# Fitting a Helical Minibinder to a Nuclear Transport Factor 2 Family Protein

A site that mixes oily and charged side chains poses two problems at once: a binder has to cover the nonpolar surface closely while leaving the charges with water or a suitable partner. The target here, a nuclear transport factor 2 family protein from Alphaproteobacteria, presented such a site, and the starting binder was a 63-residue minibinder with two helices.

Target sequence: MPDAAEPDYDHLLRANLERVFNQRDGDARAAALAELYVDAPVMYEPDAIVEGRAAISAVAGALLERFGPDFVFTPDGPAVGHHGLGTLHWHAGPKDGPIAVTGADVAQITDGRIARLWVLLNPPAG

Starting binder: SIDPRELTIMELQIYMVLPSYAIRKLKAGEMKGVTPAEAAEQAPIYEHGLRALRAELERRRRQ

In silico complex, binder last:
């Protein structure tokens, strides 16, 4: 059997951070969502369930707009996964400023695309 | 002004850190274009806003 049965979790979850959650151009972000996500994905946040590519795009865009042009999500090491479940730890904040929030993406992958994404937040420091 | 009850948990966490960072830079005289007198006036405003945000985050944790 070929060894290409598993998706490349690191490529997929890093691409999600860079091309969706760090992407300020709405058209480019929508194109990335169409490439990286299934047709009807669901994103679970601590206080919301976000259904569909367009709604996920809107959440990402609104967050970037609120916190300014230097706000960025940065991966903390490689993503890892198996059996269709992958995870990537990250931190976010202004590029040359403090770390404002840390957390992890946990993704359920179907046919090489993100079907469900849990956005888990670490408790704030202090 | 922003009502803390209207923010997501992620936004609350971000807002708790960014004003704190600004306060530290103001008190250290490290903010470009800000005089010591201006820093003394601005720091308490930031500190007041931070207390409101922290209170809202604590309220949500008790739910």
């Amino acid at each position: 059997m070929p060894d290409a049965a598993e998706p490349d979790y690191d490529h997929l979850l890093r691409a999600n951070l860079e091309r969706v959650f760090n992407q300020r151009d709405g058209d480019a972000r929508a194109a990335a969502l169409a490439e990286l996500y299934v047709d009807a994905p669901v994103m679970y946040e601590p206080d919301a369930i976000v259904e569909g590519r367009a709604a996920i795009s809107a959440v990402a865009g609104a967050l970037l707009e609120r916190f300014g042009p230097d706000f960025v999500f940065t991966p903390d090491g490689p993503a890892v996964g198996h059996h269709g479940l992958g995870t990537l730890h990250w931190h976010a904040g202004p590029k040359d400023g403090p770390i404002a929030v840390t957390g992890a993406d946990v993704a359920q992958i179907t046919d090489g695309r993100i079907a469900r994404l849990w956005v888990l937040l670490n408790p704030p420091a202090g | 002004s922003i009502d803390p009850r209207e923010l997501t948990i992620m936004e609350l966490q971000i807002y708790m850190v960014l004003p704190s960072y600004a306060i530290r830079k103001l008190k250290a005289g490290e903010m470009k274009g800000v005089t010591p007198a201006e820093a003394a006036e601005q720091a308490p405003i930031y500190e007041h806003g931070l207390r409101a945000l922290r209170a809202e985050l604590e309220r949500r944790r008790r739910q």

All structures and outcomes below came from a structural model, so they are plausible predictions that have not been checked by experiment. In each round, a script applied changes to the best binder so far, called the parent.

## Round 1

The binder was altered by changing Glu11 to Lys, Gln13 to Met, Ile14 to Val and Tyr21 to Leu. Its predicted grip on the target was thereby loosened. The model could not place either the starting binder or this variant reliably on the target, so no contacts explained the loss.

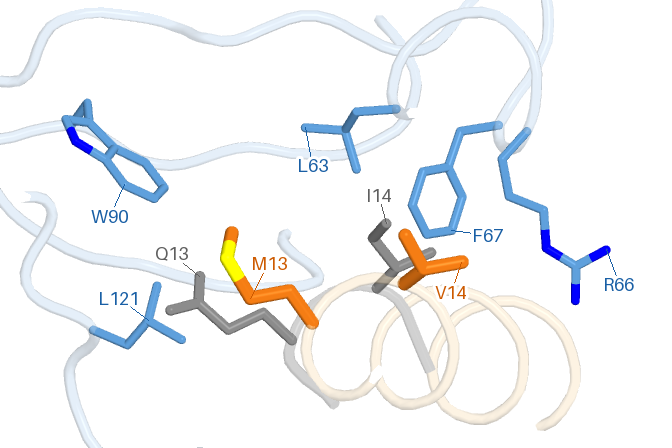
Ile14 to Val and Gln13 to Met, with the old binder overlaid on the new pose, old side chains in gray, new ones in orange, and target Leu63, Arg66, Phe67, Trp90 and Leu121 in blue. Dashes in these pictures mark polar contacts in a single prediction; only those that persist from model to model count as bonds in the text.

## Round 2

In terms of predicted binding, changing Leu7 to Trp and Val17 to Ile was a step backward from the parent. Both changes added nonpolar bulk, one in the loop before the first helix and one within that helix, but the binder's position remained uncertain.

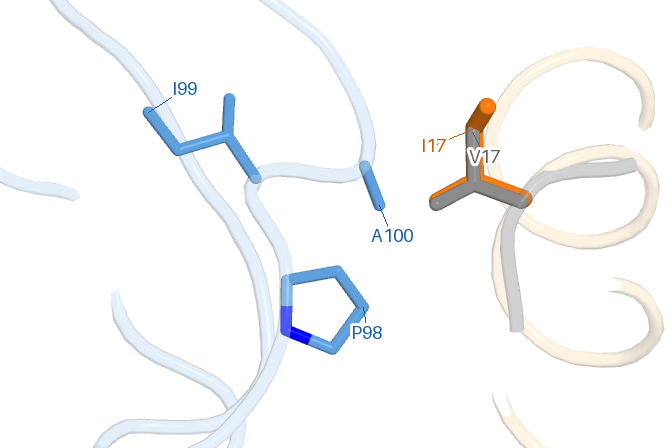
Val17 to Ile, with target Pro98, Ile99 and Ala100.

## Round 3

Modeling suggested that, upon changing Thr8 to Lys and Glu11 to Val, the binder lost affinity for the target. The pair made the start of the first helix and its adjoining loop more positive. Without a dependable pose, the loss could not be traced to charge or to either position.

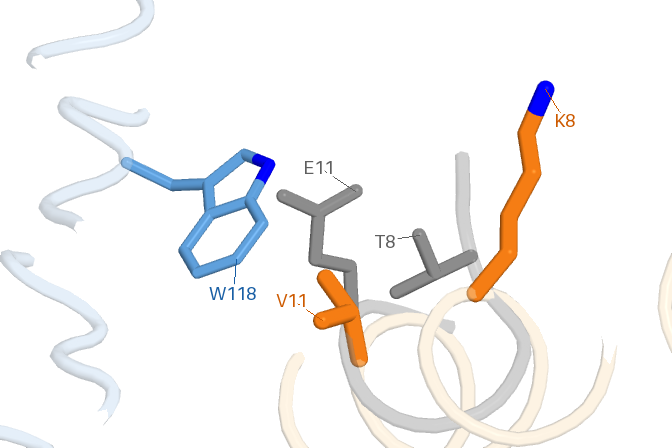
Glu11 to Val and Thr8 to Lys, with the old binder overlaid on the new pose beside target Trp118.

## Round 4

Changing Leu7 to Glu, Met10 to Leu, Glu11 to Tyr and Ile14 to Tyr yielded a binder predicted to hold the target more loosely. The first helix acquired two large aromatic rings, yet no clear binding arrangement emerged, and the four effects could not be separated.

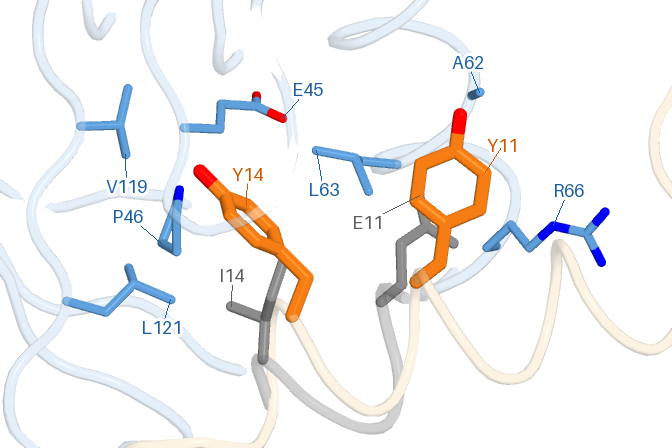
Ile14 to Tyr and Glu11 to Tyr, with the old binder overlaid on the new pose near target Pro46, Leu63, Arg66 and Leu121.

## Round 5

With Leu7 changed to Trp and Glu11 to Asp, computed binding suffered. Aspartate kept the negative charge on a shorter side chain. Tryptophan at binder position 7 had now appeared in two losing variants, though never alone and never with trustworthy contacts.

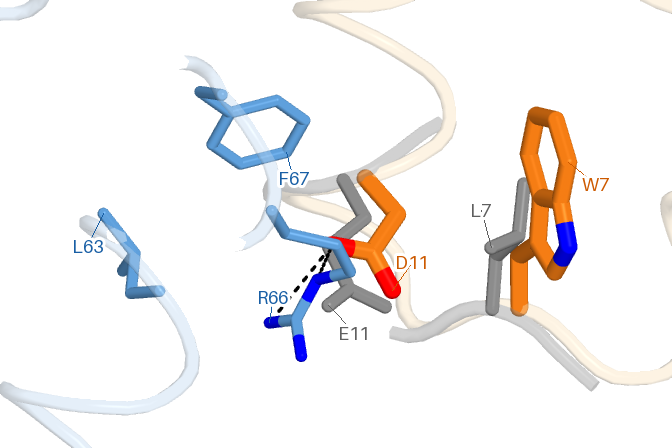
Glu11 to Asp and Leu7 to Trp, with target Leu63, Arg66 and Phe67.

## Round 6

By the model's reckoning, the variant changing Ser20 to Ala, Ala22 to Val, Lys27 to Arg and Ala40 to Glu was about as good a binder as the parent. None of the new residues stayed in contact with the target, which may be why they mattered little. The starting binder remained the parent.

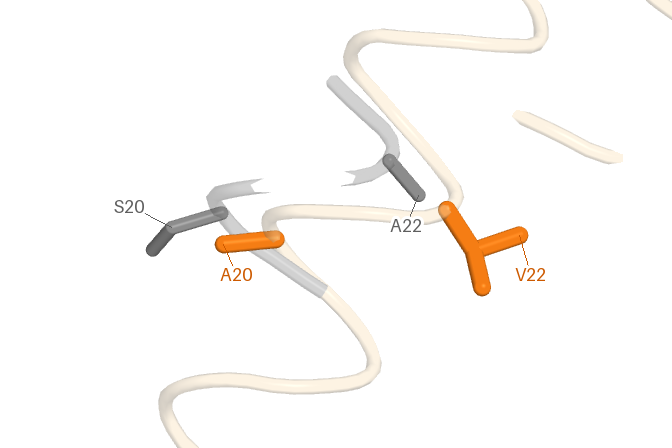
Ser20 to Ala and Ala22 to Val, with no target residue near enough to be drawn.

## Round 7

The binder was altered by changing Met10 to Leu and Ala43 to Leu. Its predicted grip stayed about as it was, and the changes were not kept. Leucine is similar in size to methionine but branched and less flexible. In this pairing, the exchange left the binder's placement unresolved.

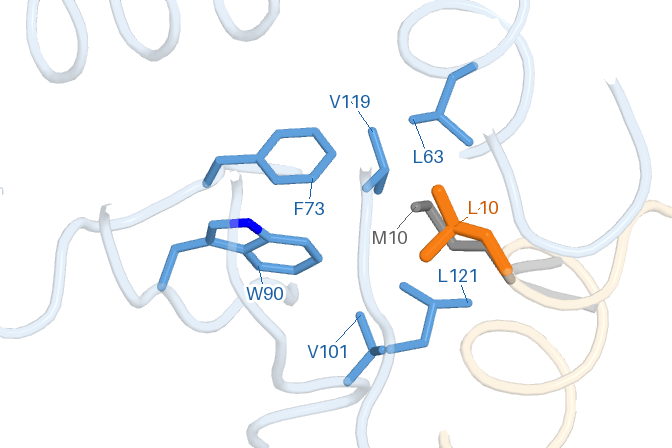
Met10 to Leu, with target Leu63, Phe73, Trp90, Val101, Val119 and Leu121.

## Round 8

In terms of modeled binding, changing Ile14 to Val and Val17 to Glu was neither a clear gain nor a clear loss. One change trimmed a nonpolar side chain and the other introduced a charge. No reliable pose showed why they were tolerated, and the parent stayed.

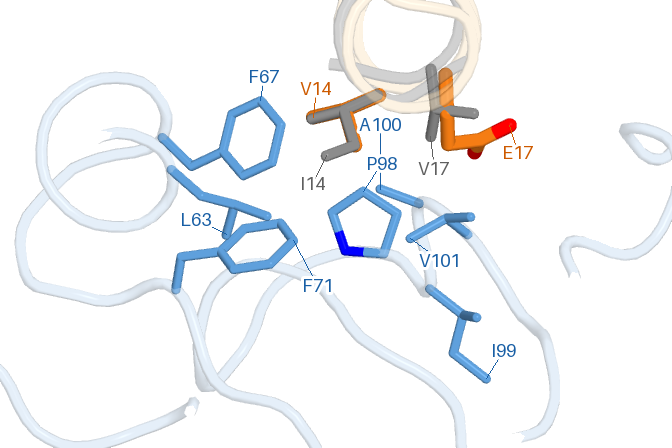
Ile14 to Val and Val17 to Glu, with target Phe67, Phe71, Pro98, Ala100 and Val101.

## Round 9

Modeling suggested that, upon changing Ile9 to Lys, Ile14 to Leu, Val17 to Met and Arg60 to Asn, the binder lost affinity. The first three changes replaced beta-branched residues with ones that generally suit a helix better. That tendency was not enough here, and the contacts were too uncertain to supply a reason.

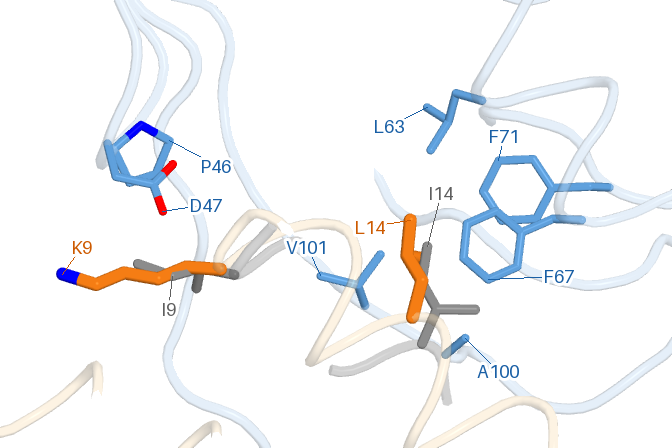
Ile14 to Leu and Ile9 to Lys, with target Pro46, Asp47, Phe67, Phe71 and Val101.

## Round 10

Changing Glu11 to Phe, Tyr15 to Arg, Leu18 to Lys and Leu57 to Met yielded a looser binder in the model. The first helix lost a negative charge and gained two positive ones. This might have been unfavorable at a largely nonpolar site bearing target Arg66, but no settled pose supported the inference.

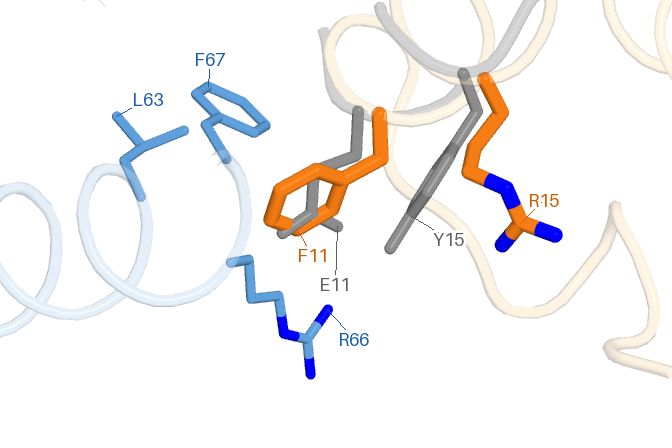
Glu11 to Phe and Tyr15 to Arg, with target Leu63, Arg66 and Phe67.

## Round 11

With Met10 changed to Leu, Val17 to Gly, Arg60 to Lys and Arg61 to Asn, predicted binding improved. This variant became the parent, carrying all four changes forward.

The binder now had a well-defined place on the target. Its Leu10 nestled against target Leu63, Val101 and Leu121, an aliphatic patch well matched to a branched hydrocarbon side chain. Binder Gly17 just grazed target Ala100, binder Lys60 brushed target Asp47, and binder Asn61 made no lasting contact.

Leu10 could not take sole credit, since it had also appeared in rounds 4 and 7 without a gain. Removing the side chain at binder position 17 may have let the helix approach the target strand more closely. That would fit the absence of any gain with the larger Ile, Glu and Met there, although no variant isolated the effect.

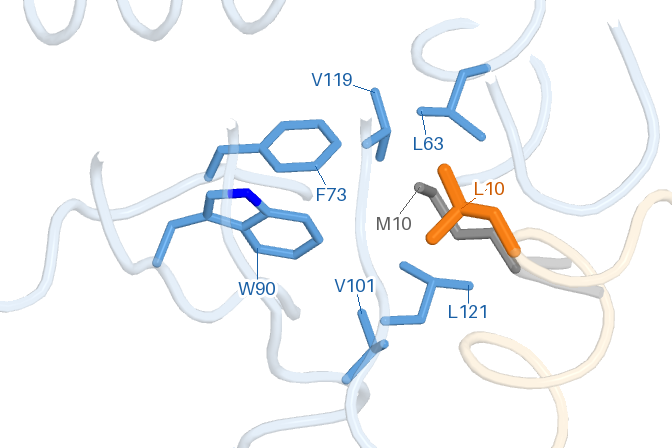
Met10 to Leu, among target Leu63, Phe73, Trp90, Val101, Val119 and Leu121.

## Round 12

By the model's reckoning, the variant changing Leu7 to Ala and Tyr15 to Asn was a far weaker binder than the parent. It could no longer be placed with confidence and was dropped.

In the parent, Leu7 had only skimmed target Asp47 and Arg66, whereas Tyr15 had lain against target Arg66 and Phe67 and hydrogen-bonded to that arginine. Asparagine can form hydrogen bonds but lacks the reach and flat surface of tyrosine, so losing the ring was the likelier cause.

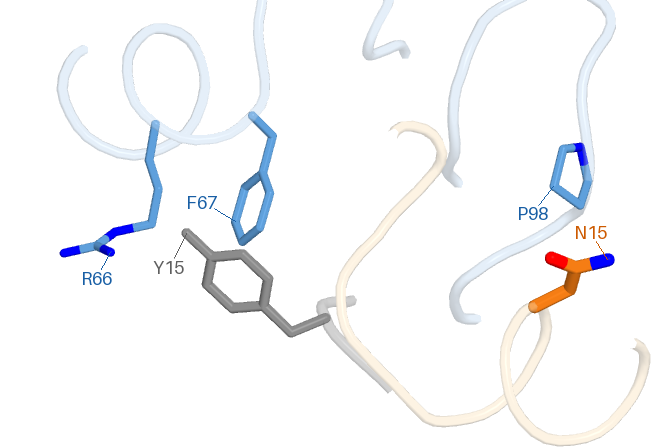
Tyr15 to Asn, with the variant overlaid on the parent's pose beside target Arg66, Phe67 and Pro98.

## Round 13

The binder was altered by changing Thr8 to Asn and Ile9 to Tyr. Its predicted grip was thereby greatly loosened, and the parent was retained.

Binder Thr8 had made only glancing contact with target Asp47. Binder Ile9 had rested against target Pro46 and Asp47, with a backbone hydrogen bond to the latter. Such a bond needs a close approach, which the bulkier tyrosine may have prevented. The variant had no dependable pose, however, and the loop change could also have contributed.

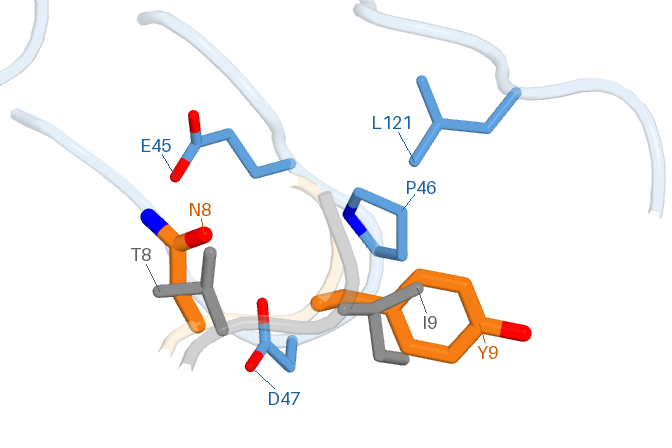
Ile9 to Tyr and Thr8 to Asn, with target Glu45, Pro46, Asp47 and Leu121.

## Round 14

In terms of predicted binding, changing Pro19 to Ala and Ala28 to Asn was a large improvement over the parent. Both changes were carried forward in the new parent.

Neither position held a contact with the target before or after, but binder Leu18 gained packing against target Ala100. Proline lacks the backbone NH needed for helical hydrogen bonding and often bends a helix, while alanine favors a regular one. Replacing Pro19 may therefore have seated the neighboring Leu18 better, though a role for binder Asn28 could not be excluded.

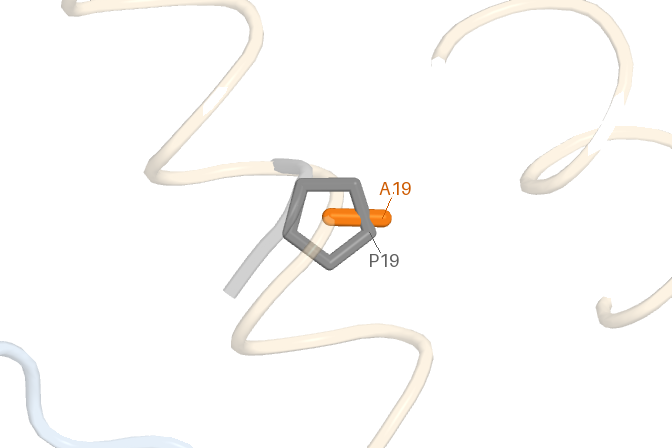
Pro19 to Ala, with no target residue close enough to be shown.

## Round 15

Modeling suggested that, upon changing Leu18 to Phe and Lys60 to Glu, the binder lost affinity, so neither change was kept.

Binder Leu18 had touched target Pro94 and Ala100. Phenylalanine kept those partners and also reached target Phe67, Phe71 and Pro98, while binder Ile14 gained contact with target Ala100. At binder position 60, however, a lysine at the fringe of target Asp47 became a glutamate, bringing two negative charges together. Repulsion may have outweighed the added packing, or the ring may have fitted less comfortably than its contacts implied.

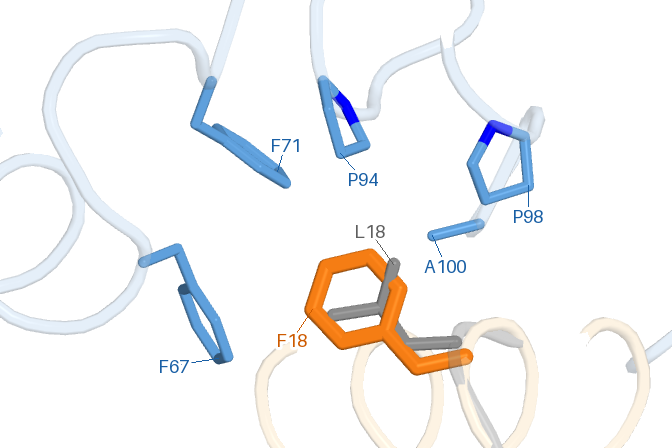
Leu18 to Phe, with target Phe67, Phe71, Pro94, Pro98 and Ala100.

## Round 16

Changing Thr8 to Ser and Asn61 to Arg yielded a binder predicted to be roughly equivalent to the parent, which stayed in place.

Serine preserved the hydroxyl group and the faint contact with target Asp47. Binder Arg61 just reached target Pro123 and Pro124, where asparagine had made no stable contact, and binder Leu7 settled against target Arg66. These adjustments at the edge of the interface apparently counted for little.

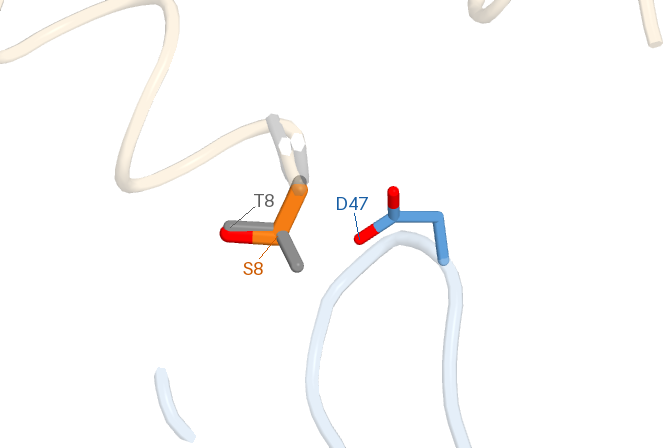
Thr8 to Ser, with target Asp47.

## Round 17

With Leu10 changed to Ala, Glu11 to Asp, Tyr15 to Ile and Gly17 to Pro, computed binding suffered severely. The variant lost its defined pose and was discarded.

Each change had a plausible cost. Alanine offered less surface than binder Leu10 to target Leu63, Val101 and Leu121. Binder Glu11 had leaned on target Arg66 and Phe67 and formed a salt bridge with the arginine, which the shorter aspartate might not reach. Isoleucine lacked the ring and hydroxyl that binder Tyr15 had presented to the same pair. Proline risked distorting the helix beside target Ala100. Their separate shares remained unknown.

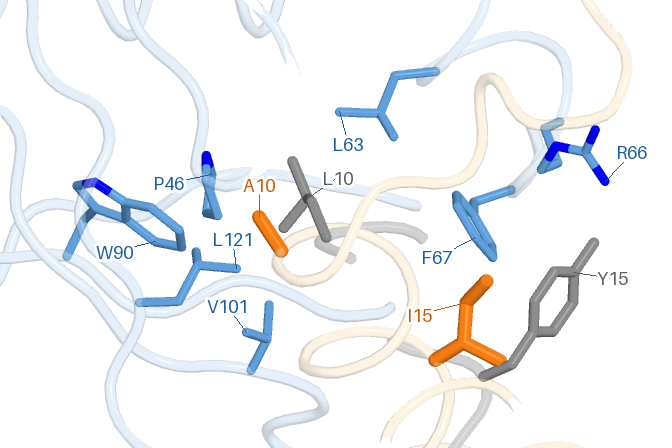
Leu10 to Ala and Tyr15 to Ile, with the variant overlaid on the parent's pose near target Leu63, Arg66, Phe67, Val101 and Leu121.

## The final design

The best binder overall came from round 14: SIDPRELTILELQIYMGLASYAIRKLKNGEMKGVTPAEAAEQAPIYEHGLRALRAELERKNRQ

It combined Met10 to Leu, Val17 to Gly, Arg60 to Lys and Arg61 to Asn with Pro19 to Ala and Ala28 to Asn. Its predicted binding was far better than that of the starting binder, and its interface was modeled with confidence.

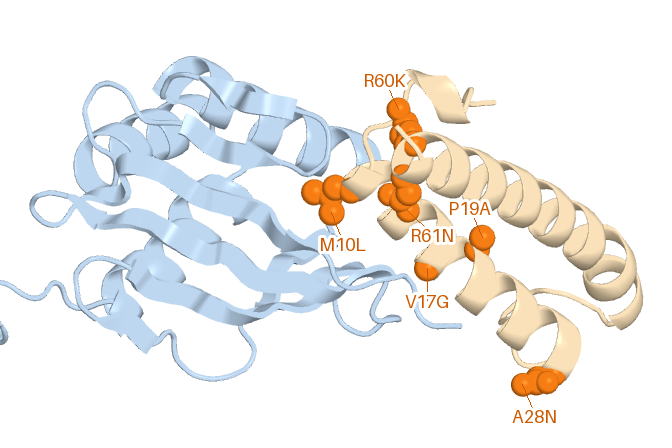
The whole final complex, with the target in pale blue, the binder in pale orange and side chains that differ from the start as orange spheres.

## What this target wants from a binder

The predictions favored a first helix with a mostly nonpolar face. Medium-sized aliphatic side chains covered much of the site: binder Ile9 on target Pro46 and Asp47, binder Leu10 on target Leu63, Val101 and Leu121, binder Ile14 on target Phe67, Phe71 and Val101, and binder Leu18 on target Pro94 and Ala100. Binder Tyr21 extended the contact to target Pro98, while binder Met16 and, from the second helix, Leu57 covered target Pro124.

Polar groups in the favored interface had specific partners. The binder's long, acidic Glu11 and aromatic Tyr15 both bonded to target Arg66 while packing against target Phe67. Binder Gln13 hydrogen-bonded to the backbone of target Asn122 and rested on target Leu121 and Pro124. The best design also had glycine at position 17 and alanine at 19, possibly for clearance and a regular helix.

The predictions disfavored variants that put tyrosine or lysine at binder position 9, shrank Leu10, replaced Glu11 or Tyr15, had proline within the contact helix, or brought an acid near target Asp47. Because every round combined changes, these remained inferences about individual positions.